The target is a tRNA nuclease CdiA C-terminal domain-containing protein, possibly just one domain of it.

Target sequence: MAQSKHDVKVKEKANSLKRQGWKVKADVKGYDRPDPIGKYKRIPDIQAEKAGARKIIEVETKDTMKRDKKQHETFRRSAAHRKRTSFEIEEV

Starting nanobody binder, numbered sequentially along the chain: QVQLVESGGGLVQAGGSLRLSCAASGFDLTGTNRAWYRQAPGKEREWVAAISGGGYTKKYADSVKGRFTISRDNAKNTVYLQMNSLKPEDTAVYYCYVDYYDEYWGQGTQVTVSA

The predicted pose of the binder on its target:
Amino acid sequence: MAQSKHDVKVKEKANSLKRQGWKVKADVKGYDRPDPIGKYKRIPDIQAEKAGARKIIEVETKDTMKRDKKQHETFRRSAAHRKRTSFEIEEV
Amino acid sequence: QVQLVESGGGLVQAGGSLRLSCAASGFDLTGTNRAWYRQAPGKEREWVAAISGGGYTKKYADSVKGRFTISRDNAKNTVYLQMNSLKPEDTAVYYCYVDYYDEYWGQGTQVTVSA
Repeated sequence: MAQSKHDVKVKEKANSLKRQGWKVKADVKGYDRPDPIGKYKRIPDIQAEKAGARKIIEVETKDTMKRDKKQHETFRRSAAHRKRTSFEIEEV
Repeated sequence: QVQLVESGGGLVQAGGSLRLSCAASGFDLTGTNRAWYRQAPGKEREWVAAISGGGYTKKYADSVKGRFTISRDNAKNTVYLQMNSLKPEDTAVYYCYVDYYDEYWGQGTQVTVSA
């Protein structure tokens, strides 16, 4: 599938966070699903929570970085409005 | 440019079912979030359902949860909305939506549910 590099990286990052003790939701087989964010109900690749800290993570390739700019803006704003919350981009 | 074309709307009795389709052309939308919205006369456009780029996450507005199912077929560049147990309050123009560098909306398809 055209999505395979993206999905592999989502799974790897989700697994890594889970091993570090985070409670993880991810848009990949084997995880609870992420919650939509913002007015347009955008679905992040990964959400993680540990001891009150939160992460929103998007996986992007070089080609998709510009494609998903509005999603990134939504997630960045969401993180900025919550204590101990970060938005991160994981590049493949 | 992305073009989105909805189809499958129509007139149906309450309790009935319809399946909406949104075929995309111009670019392969595999890996993008896809969504359905609707707008009833005199009301603001409201979110109905979304499916994630990976396809593993499907989310619904509370008013349609349990009755509507969103799905996608990437080979056909198409997203679907299966609408069961339709109610008169589901009457609206249904629009599909994608964010692919820019925001794109379909032309809409009318769904009318008679009592």

All structures and effects described here are computed predictions, not measurements.

The first round changes the binder's threonine 32 to valine, glycine 54 to aspartate and tyrosine 100 to alanine. Thr32 and Tyr100 rest against the target's Arg67, and the Gly54 backbone hydrogen-bonds to its Asp27. Together, the mutations are expected to weaken the complex greatly, and the starting design remains the baseline. No reliable pose emerges. Placing an aspartate beside Asp27 may cause repulsion, but the three effects cannot be separated.

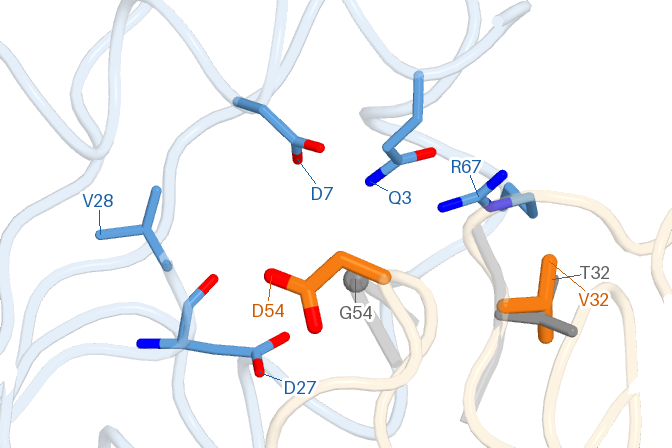
Glycine 54 to aspartate and threonine 32 to valine, overlaid on the earlier pose near target Asp27 and Arg67, with old side chains gray, new ones orange and target residues blue. Here and below, any dashes link polar atoms that lie close in one sampled model; the description keeps to bonds found in a majority of the models.

The second round changes threonine 57 to arginine in the binder's CDR2 loop. Thr57 hydrogen-bonds to the target's Asp27 through both backbone and side chain, and lies against Arg33, Pro34 and Ile43. Predicted binding deteriorates sharply, with no dependable placement of the binder. Arginine is probably too long for this spot and cannot reproduce the short hydroxyl bond.

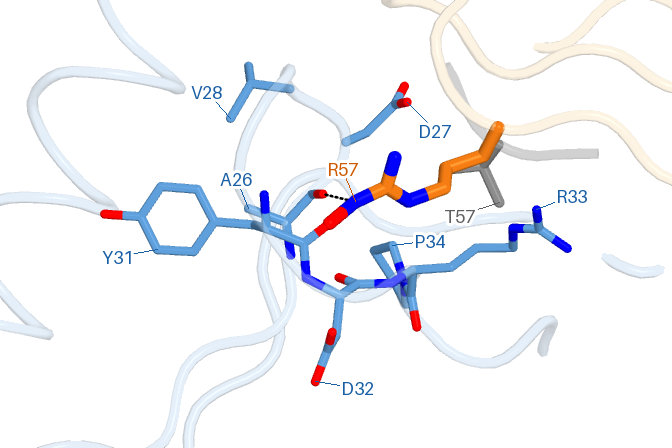
Threonine 57 to arginine, with target Asp27, Arg33 and Pro34.

Next, the binder's tyrosine 100, the CDR3 residue lying on target Arg67, is changed to threonine. The prediction places this variant about level with the baseline, which is retained. Thr100 only grazes Arg67. The backbone of binder Thr30 gains a hydrogen bond to that arginine, while binder Asn33 loses one to target Gln71. The aromatic ring appears dispensable.

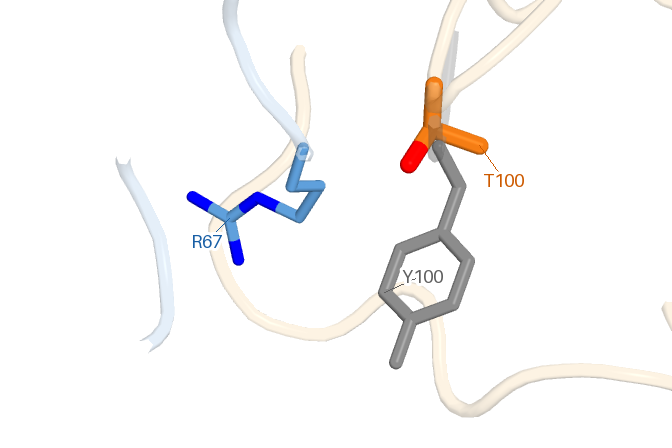
Tyrosine 100 to threonine, with target Arg67.

Round four changes the binder's threonine 57 to isoleucine, at its contact with target Asp27, Arg33, Pro34 and Ile43. The complex is expected to be much weaker, and its arrangement is uncertain. Isoleucine keeps threonine's branched shape but is larger and has no hydroxyl, suggesting that hydrophobic packing cannot replace a close polar fit to Asp27.

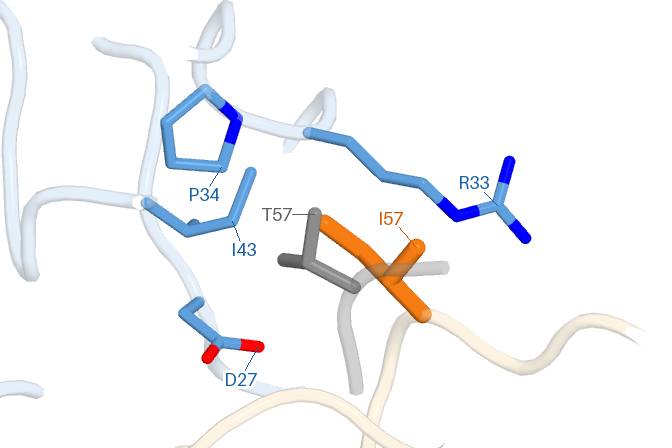
Threonine 57 to isoleucine, with target Asp27, Arg33, Pro34 and Ile43.

Round five combines threonine 57 to tyrosine, lysine 59 to arginine and aspartate 99 to glutamate. Binder Thr57 bonds to target Asp27, Lys59 forms a salt bridge with target Asp35 and touches Pro36, and Asp99 pairs with target Arg42 and touches Lys70. Modelled binding falls steeply, leaving no trustworthy pose. Both charges are conserved, so bulk at position 57 is a plausible, though not isolated, cause.

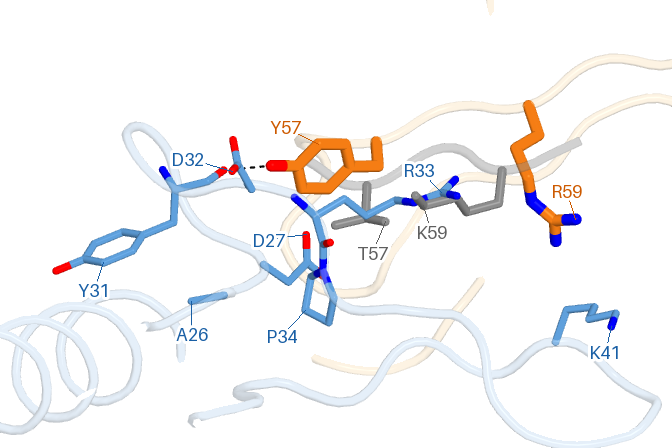
Threonine 57 to tyrosine and lysine 59 to arginine, with target Asp27, Arg33, Pro34 and Lys41.

In round six, serine 52 in the binder's CDR2 is changed to leucine. The serine hydrogen-bonds to target Asp27 and sits against Ile43. The prediction ranks this variant far below the baseline and finds no convincing pose. Leucine might suit Ile43, but it probably crowds the site and leaves Asp27 short of a partner.

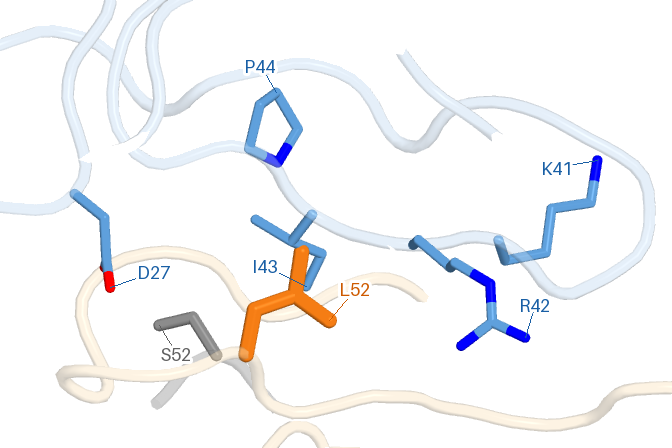
Serine 52 to leucine, overlaid on the earlier pose near target Asp27 and Ile43.

Round seven changes glycine 31 to isoleucine in the binder's CDR1, where the backbone hydrogen-bonds to target Arg67. This is expected to weaken the complex severely, and the binder cannot be placed with confidence. Glycine permits backbone shapes that a branched residue resists, so the loop may need its flexibility or small size.

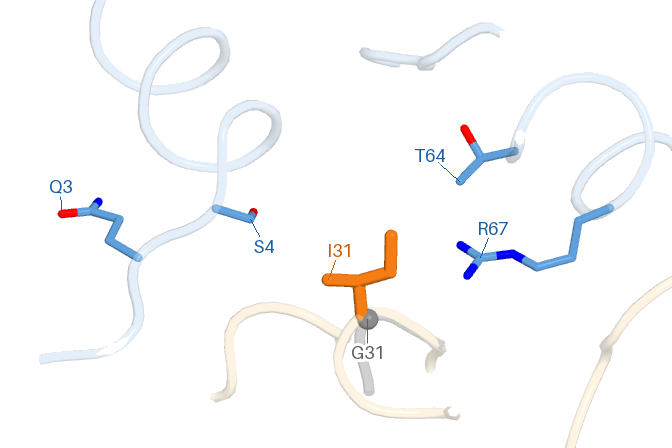
Glycine 31 to isoleucine, with target Gln3, Ser4, Thr64 and Arg67.

Round eight changes the binder's glutamate 103 to aspartate. This CDR3 residue forms a salt bridge with target Arg42 and leans on Lys70. Predicted binding improves, and the variant becomes the baseline. Asp103 bridges to both basic residues, and binder Asp102 also pairs with Lys70, although Asp99 loses its packing there. The shorter side chain seems to position the same charge better.

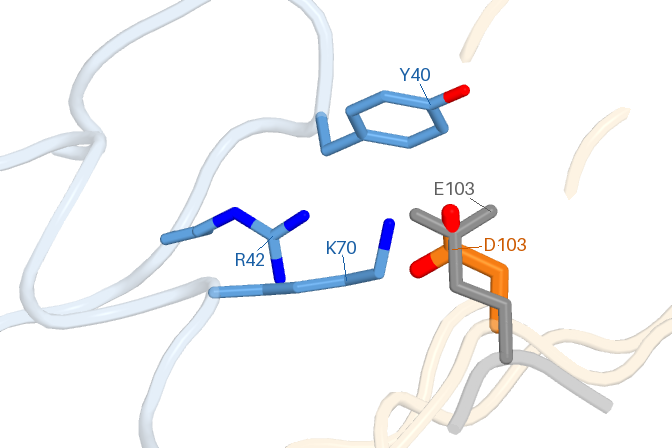
Glutamate 103 to aspartate, with target Tyr40, Arg42 and Lys70.

Round nine changes the binder's glycine 31, with its backbone bond to target Arg67, to arginine. The prediction puts the variant below the baseline. Arg31 keeps that bond and adds a hydrogen bond to target His6 and a salt bridge to Asp7, while binder Asn33 loses its bond to target Gln71. The added contacts may not repay the cost of fitting a side chain into this loop.

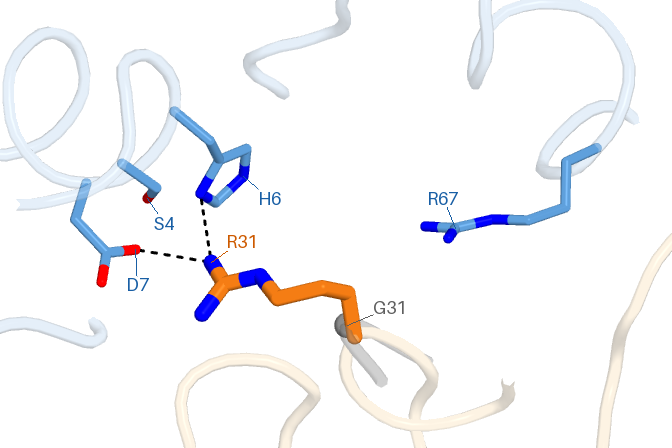
Glycine 31 to arginine, with target His6, Asp7 and Arg67.

Round ten changes asparagine 33 to tyrosine, isoleucine 51 to glutamate and tyrosine 97 to asparagine. Binder Asn33 bonds to the target's Gln71 and Ile43 backbone, Ile51 just brushes Ile43, and Tyr97 lies on target Tyr40 and bonds to Arg42. The set is expected to weaken the complex. Tyr33 bonds to the backbone of target Tyr40 and Lys41 and covers Lys41 through Ile43, while Glu51 stays marginal. Asn97 has no stable contact, and binder Asp103 releases target Lys70. These losses may outweigh the gains at position 33.

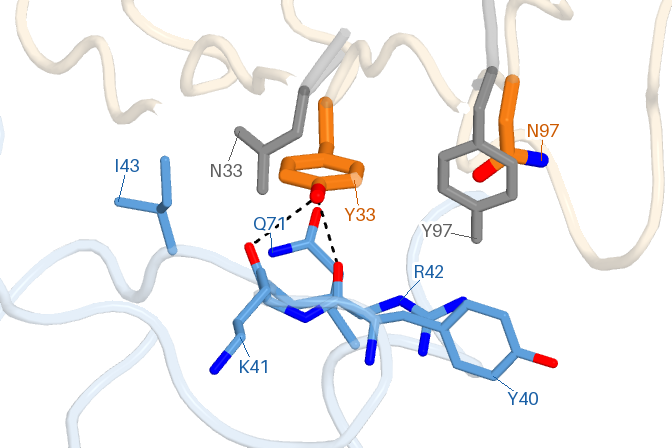
Asparagine 33 to tyrosine and tyrosine 97 to asparagine, with target Tyr40 through Ile43 and Gln71.

Round eleven changes the binder's asparagine 33 to glutamine, again at the contact with target Gln71 and the Ile43 backbone. Computed binding improves, and this becomes the baseline. Gln33 bonds to the backbone of both target Lys41 and Ile43 and packs against Arg42 and Ile43. Its extra reach apparently compensates for losing the Gln71 bond and the links from binder Tyr97 and Asp103 to Arg42.

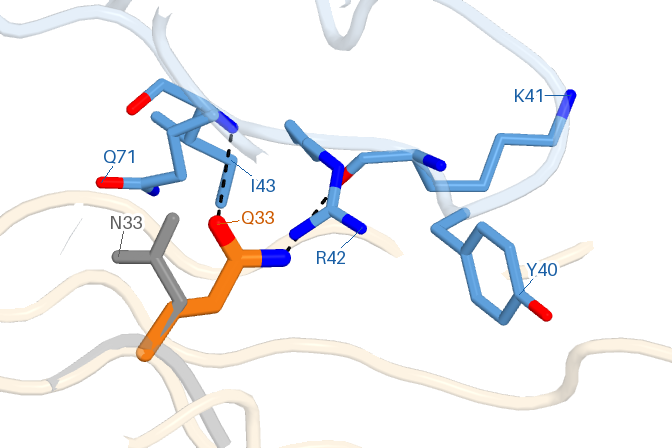
Asparagine 33 to glutamine, with target Lys41, Arg42, Ile43 and Gln71.

Round twelve changes threonine 32 to valine, glycine 54 to serine and aspartate 99 to threonine. In the binder, Thr32 touches target Arg67, the Gly54 backbone bonds to target Asp27, and Asp99 pairs with target Arg42. The prediction ranks the combination above the baseline, and all three mutations are carried forward. Val32 still touches Arg67, Ser54 hydrogen-bonds to Asp27, and Thr99 bonds to Arg42 and rests on target Lys70.

Elsewhere, binder Tyr37 and Tyr56 gain bonds to the backbone of target Tyr40 and Tyr31, respectively, and Lys59 regains its bridge to target Asp35. The backbones of binder Gly31 and Tyr56 lose their bonds to Arg67 and Asp27. Another hydroxyl beside Asp27 plausibly helps, but no single mutation can be credited.

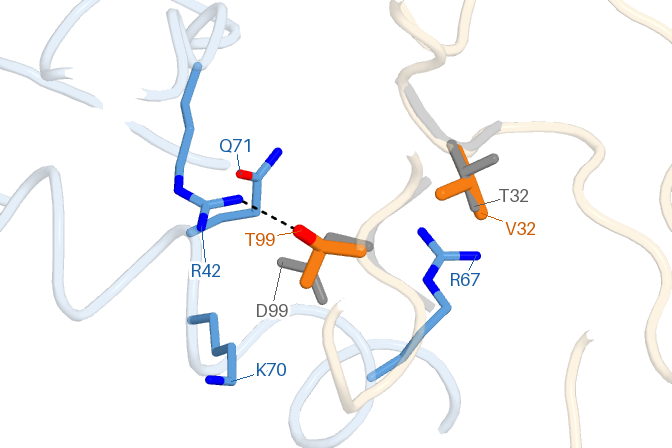
Aspartate 99 to threonine and threonine 32 to valine, with target Arg42, Arg67, Lys70 and Gln71.

Round thirteen changes the binder's tyrosine 97 to glycine. In the current baseline, it lies on target Tyr40 and once more bonds to Arg42. A much weaker complex is expected. Gly97 makes no lasting contact, and although binder Tyr37 and Trp105 settle against Tyr40, contacts with target Pro34, Asp35 and Lys70 are lost. The tyrosine seems to steady the wider interface.

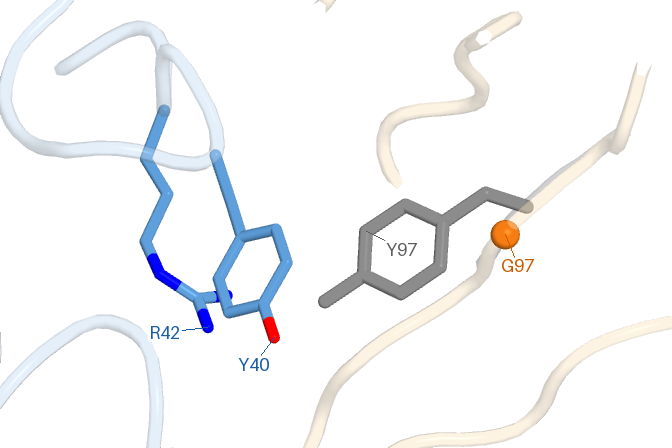
Tyrosine 97 to glycine, with target Tyr40 and Arg42.

Round fourteen changes glycine 31 to glutamine, glutamine 33 to tyrosine and tyrosine 56 to glutamate. Binder Gly31 now only skims target Arg67, and Gln33 holds the backbone of target Lys41 and Ile43. Tyr56 covers target Asp27 through Lys29 and Arg33, and bonds to Tyr31 and Arg33. Predicted binding deteriorates greatly. The Gln31 backbone bonds to Arg67, and Tyr33 repeats its earlier contacts. Glu56 forms a salt bridge with Arg33 but gives up target Val28 and Tyr31, and bridges to target Asp35 and Lys70 disappear. Charge may be a poor substitute for the ring, though all three mutations could contribute.

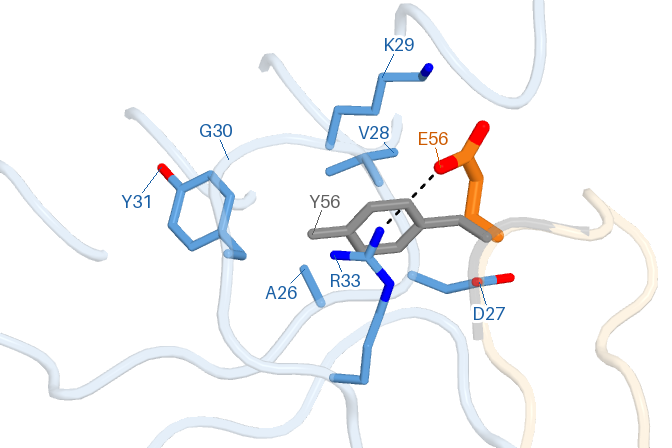
Tyrosine 56 to glutamate, with target Asp27 through Tyr31 and Arg33.

Round fifteen changes glutamine 33 to phenylalanine, tyrosine 56 to tryptophan and aspartate 103 to glutamine. These binder residues engage, respectively, the target's Lys41–Ile43 stretch, its Asp27–Arg33 loop, and its Arg42 and Lys70. The prediction places the variant far below the baseline. Phe33 packs but cannot form the amide's hydrogen bonds, Trp56 keeps similar packing and bonds to target Val28 instead of Tyr31, and Gln103 loses both salt bridges. The missing polar contacts probably outweigh new backbone bonds from binder Thr30 and Gly31 to target Arg67.

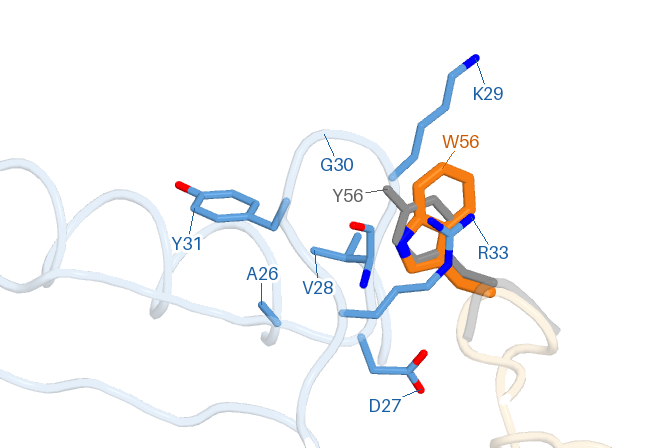
Tyrosine 56 to tryptophan, with target Asp27 through Tyr31 and Arg33.

Round sixteen changes the binder's serine 52, which bonds to target Asp27 and touches Ile43, to valine. This is expected to weaken the complex substantially. Val52 touches both residues but has no hydroxyl. Despite a few gains elsewhere, binder Tyr56 and Thr57 lose contacts with target Tyr31 and Pro34. As with leucine, a small hydrogen-bond donor seems to be what is missing.

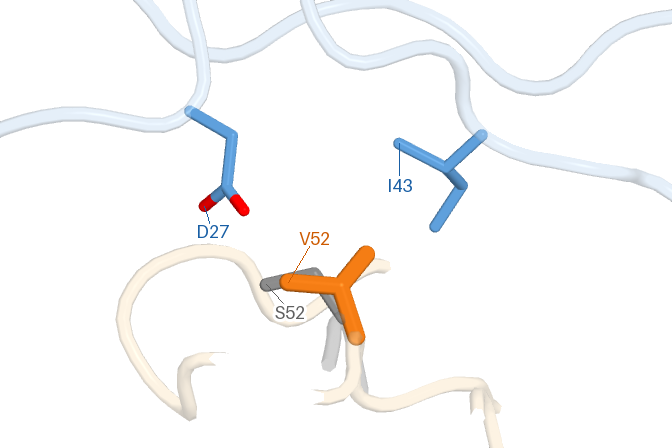
Serine 52 to valine, with target Asp27 and Ile43.

Round seventeen changes serine 52 to tyrosine, lysine 59 to histidine and aspartate 102 to arginine. Binder Ser52 bonds to target Asp27, while Lys59 and Asp102 pair with target Asp35 and Lys70. Modelled binding drops markedly. Tyr52 bonds to the target's Lys41 backbone instead of Asp27, His59 trades its salt bridge for contacts with target Arg33 and Pro34, and Arg102 scarcely reaches the like-charged Lys70. Each mutation removes a polar pairing, so any of them could be responsible.

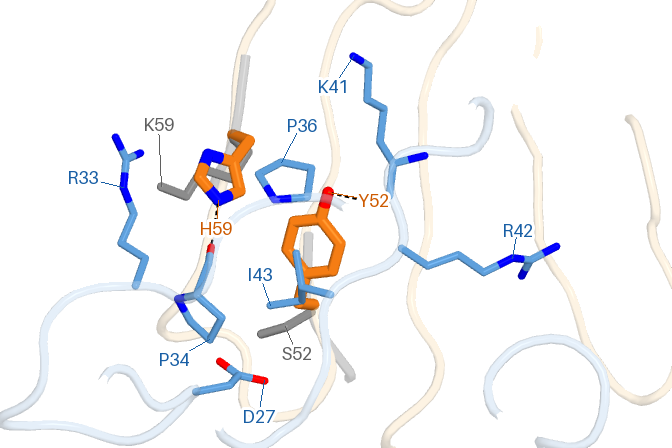
Lysine 59 to histidine and serine 52 to tyrosine, with target Asp27, Arg33, Pro34, Pro36 and Lys41 through Ile43.

Round eighteen changes the binder's tyrosine 101 to tryptophan. Tyr101 rests on target Lys66 and Arg67 and shares a backbone hydrogen bond with Arg67. The prediction ranks this variant below the baseline. Trp101 preserves these contacts, and binder Lys59 adds a bond to the backbone of target Pro34, so the contacts do not explain the decline.

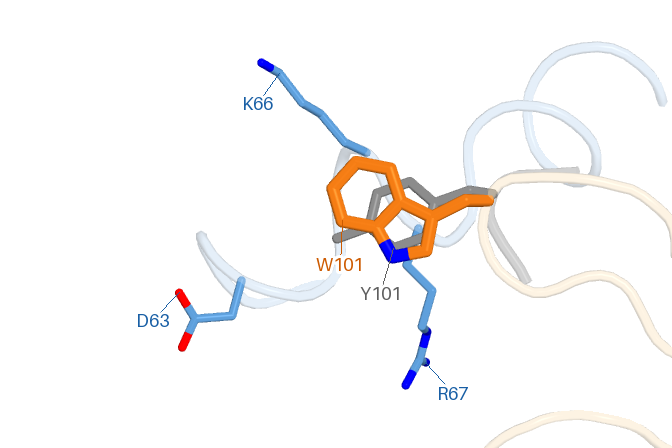
Tyrosine 101 to tryptophan, with target Asp63, Lys66 and Arg67.

The best design is therefore the one from round twelve, with a confidently modelled interface and far better predicted binding than the start. It carries threonine 32 to valine, asparagine 33 to glutamine, glycine 54 to serine, aspartate 99 to threonine and glutamate 103 to aspartate.

Its sequence is: QVQLVESGGGLVQAGGSLRLSCAASGFDLTGVQRAWYRQAPGKEREWVAAISGSGYTKKYADSVKGRFTISRDNAKNTVYLQMNSLKPEDTAVYYCYVTYYDDYWGQGTQVTVSA

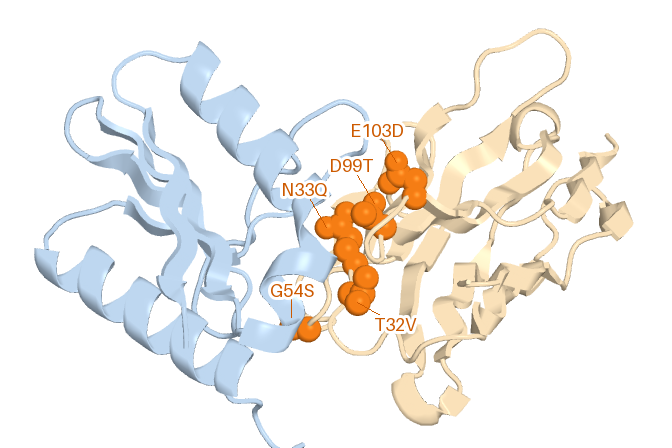
The whole final complex, with the target pale blue, the binder pale orange and side chains that differ from the start as orange spheres.

Against this target, the predictions favor small hydroxyl side chains around its Asp27, above all binder Ser52 and Thr57, with Ser54 joining them in the best design. They favor glutamine at binder position 33 to bond with the backbone of target Lys41 and Ile43, and tyrosine at 97 against target Tyr40 and Arg42. The target's basic Arg42 and Lys70 suit aspartate at binder position 103, supported by Asp102, while position 99 need not be charged. Binder Tyr56 on the target's Asp27–Arg33 loop and Lys59 opposite its Asp35 also look worth keeping, although they were changed only in combinations.

Near target Arg67, the predictions favor glycine at binder position 31 and tyrosine over tryptophan at 101, while position 100 tolerates threonine. They argue against larger or nonpolar side chains at 52 and 57, against removing the ring at 97, and against enlarging a residue merely to add contacts.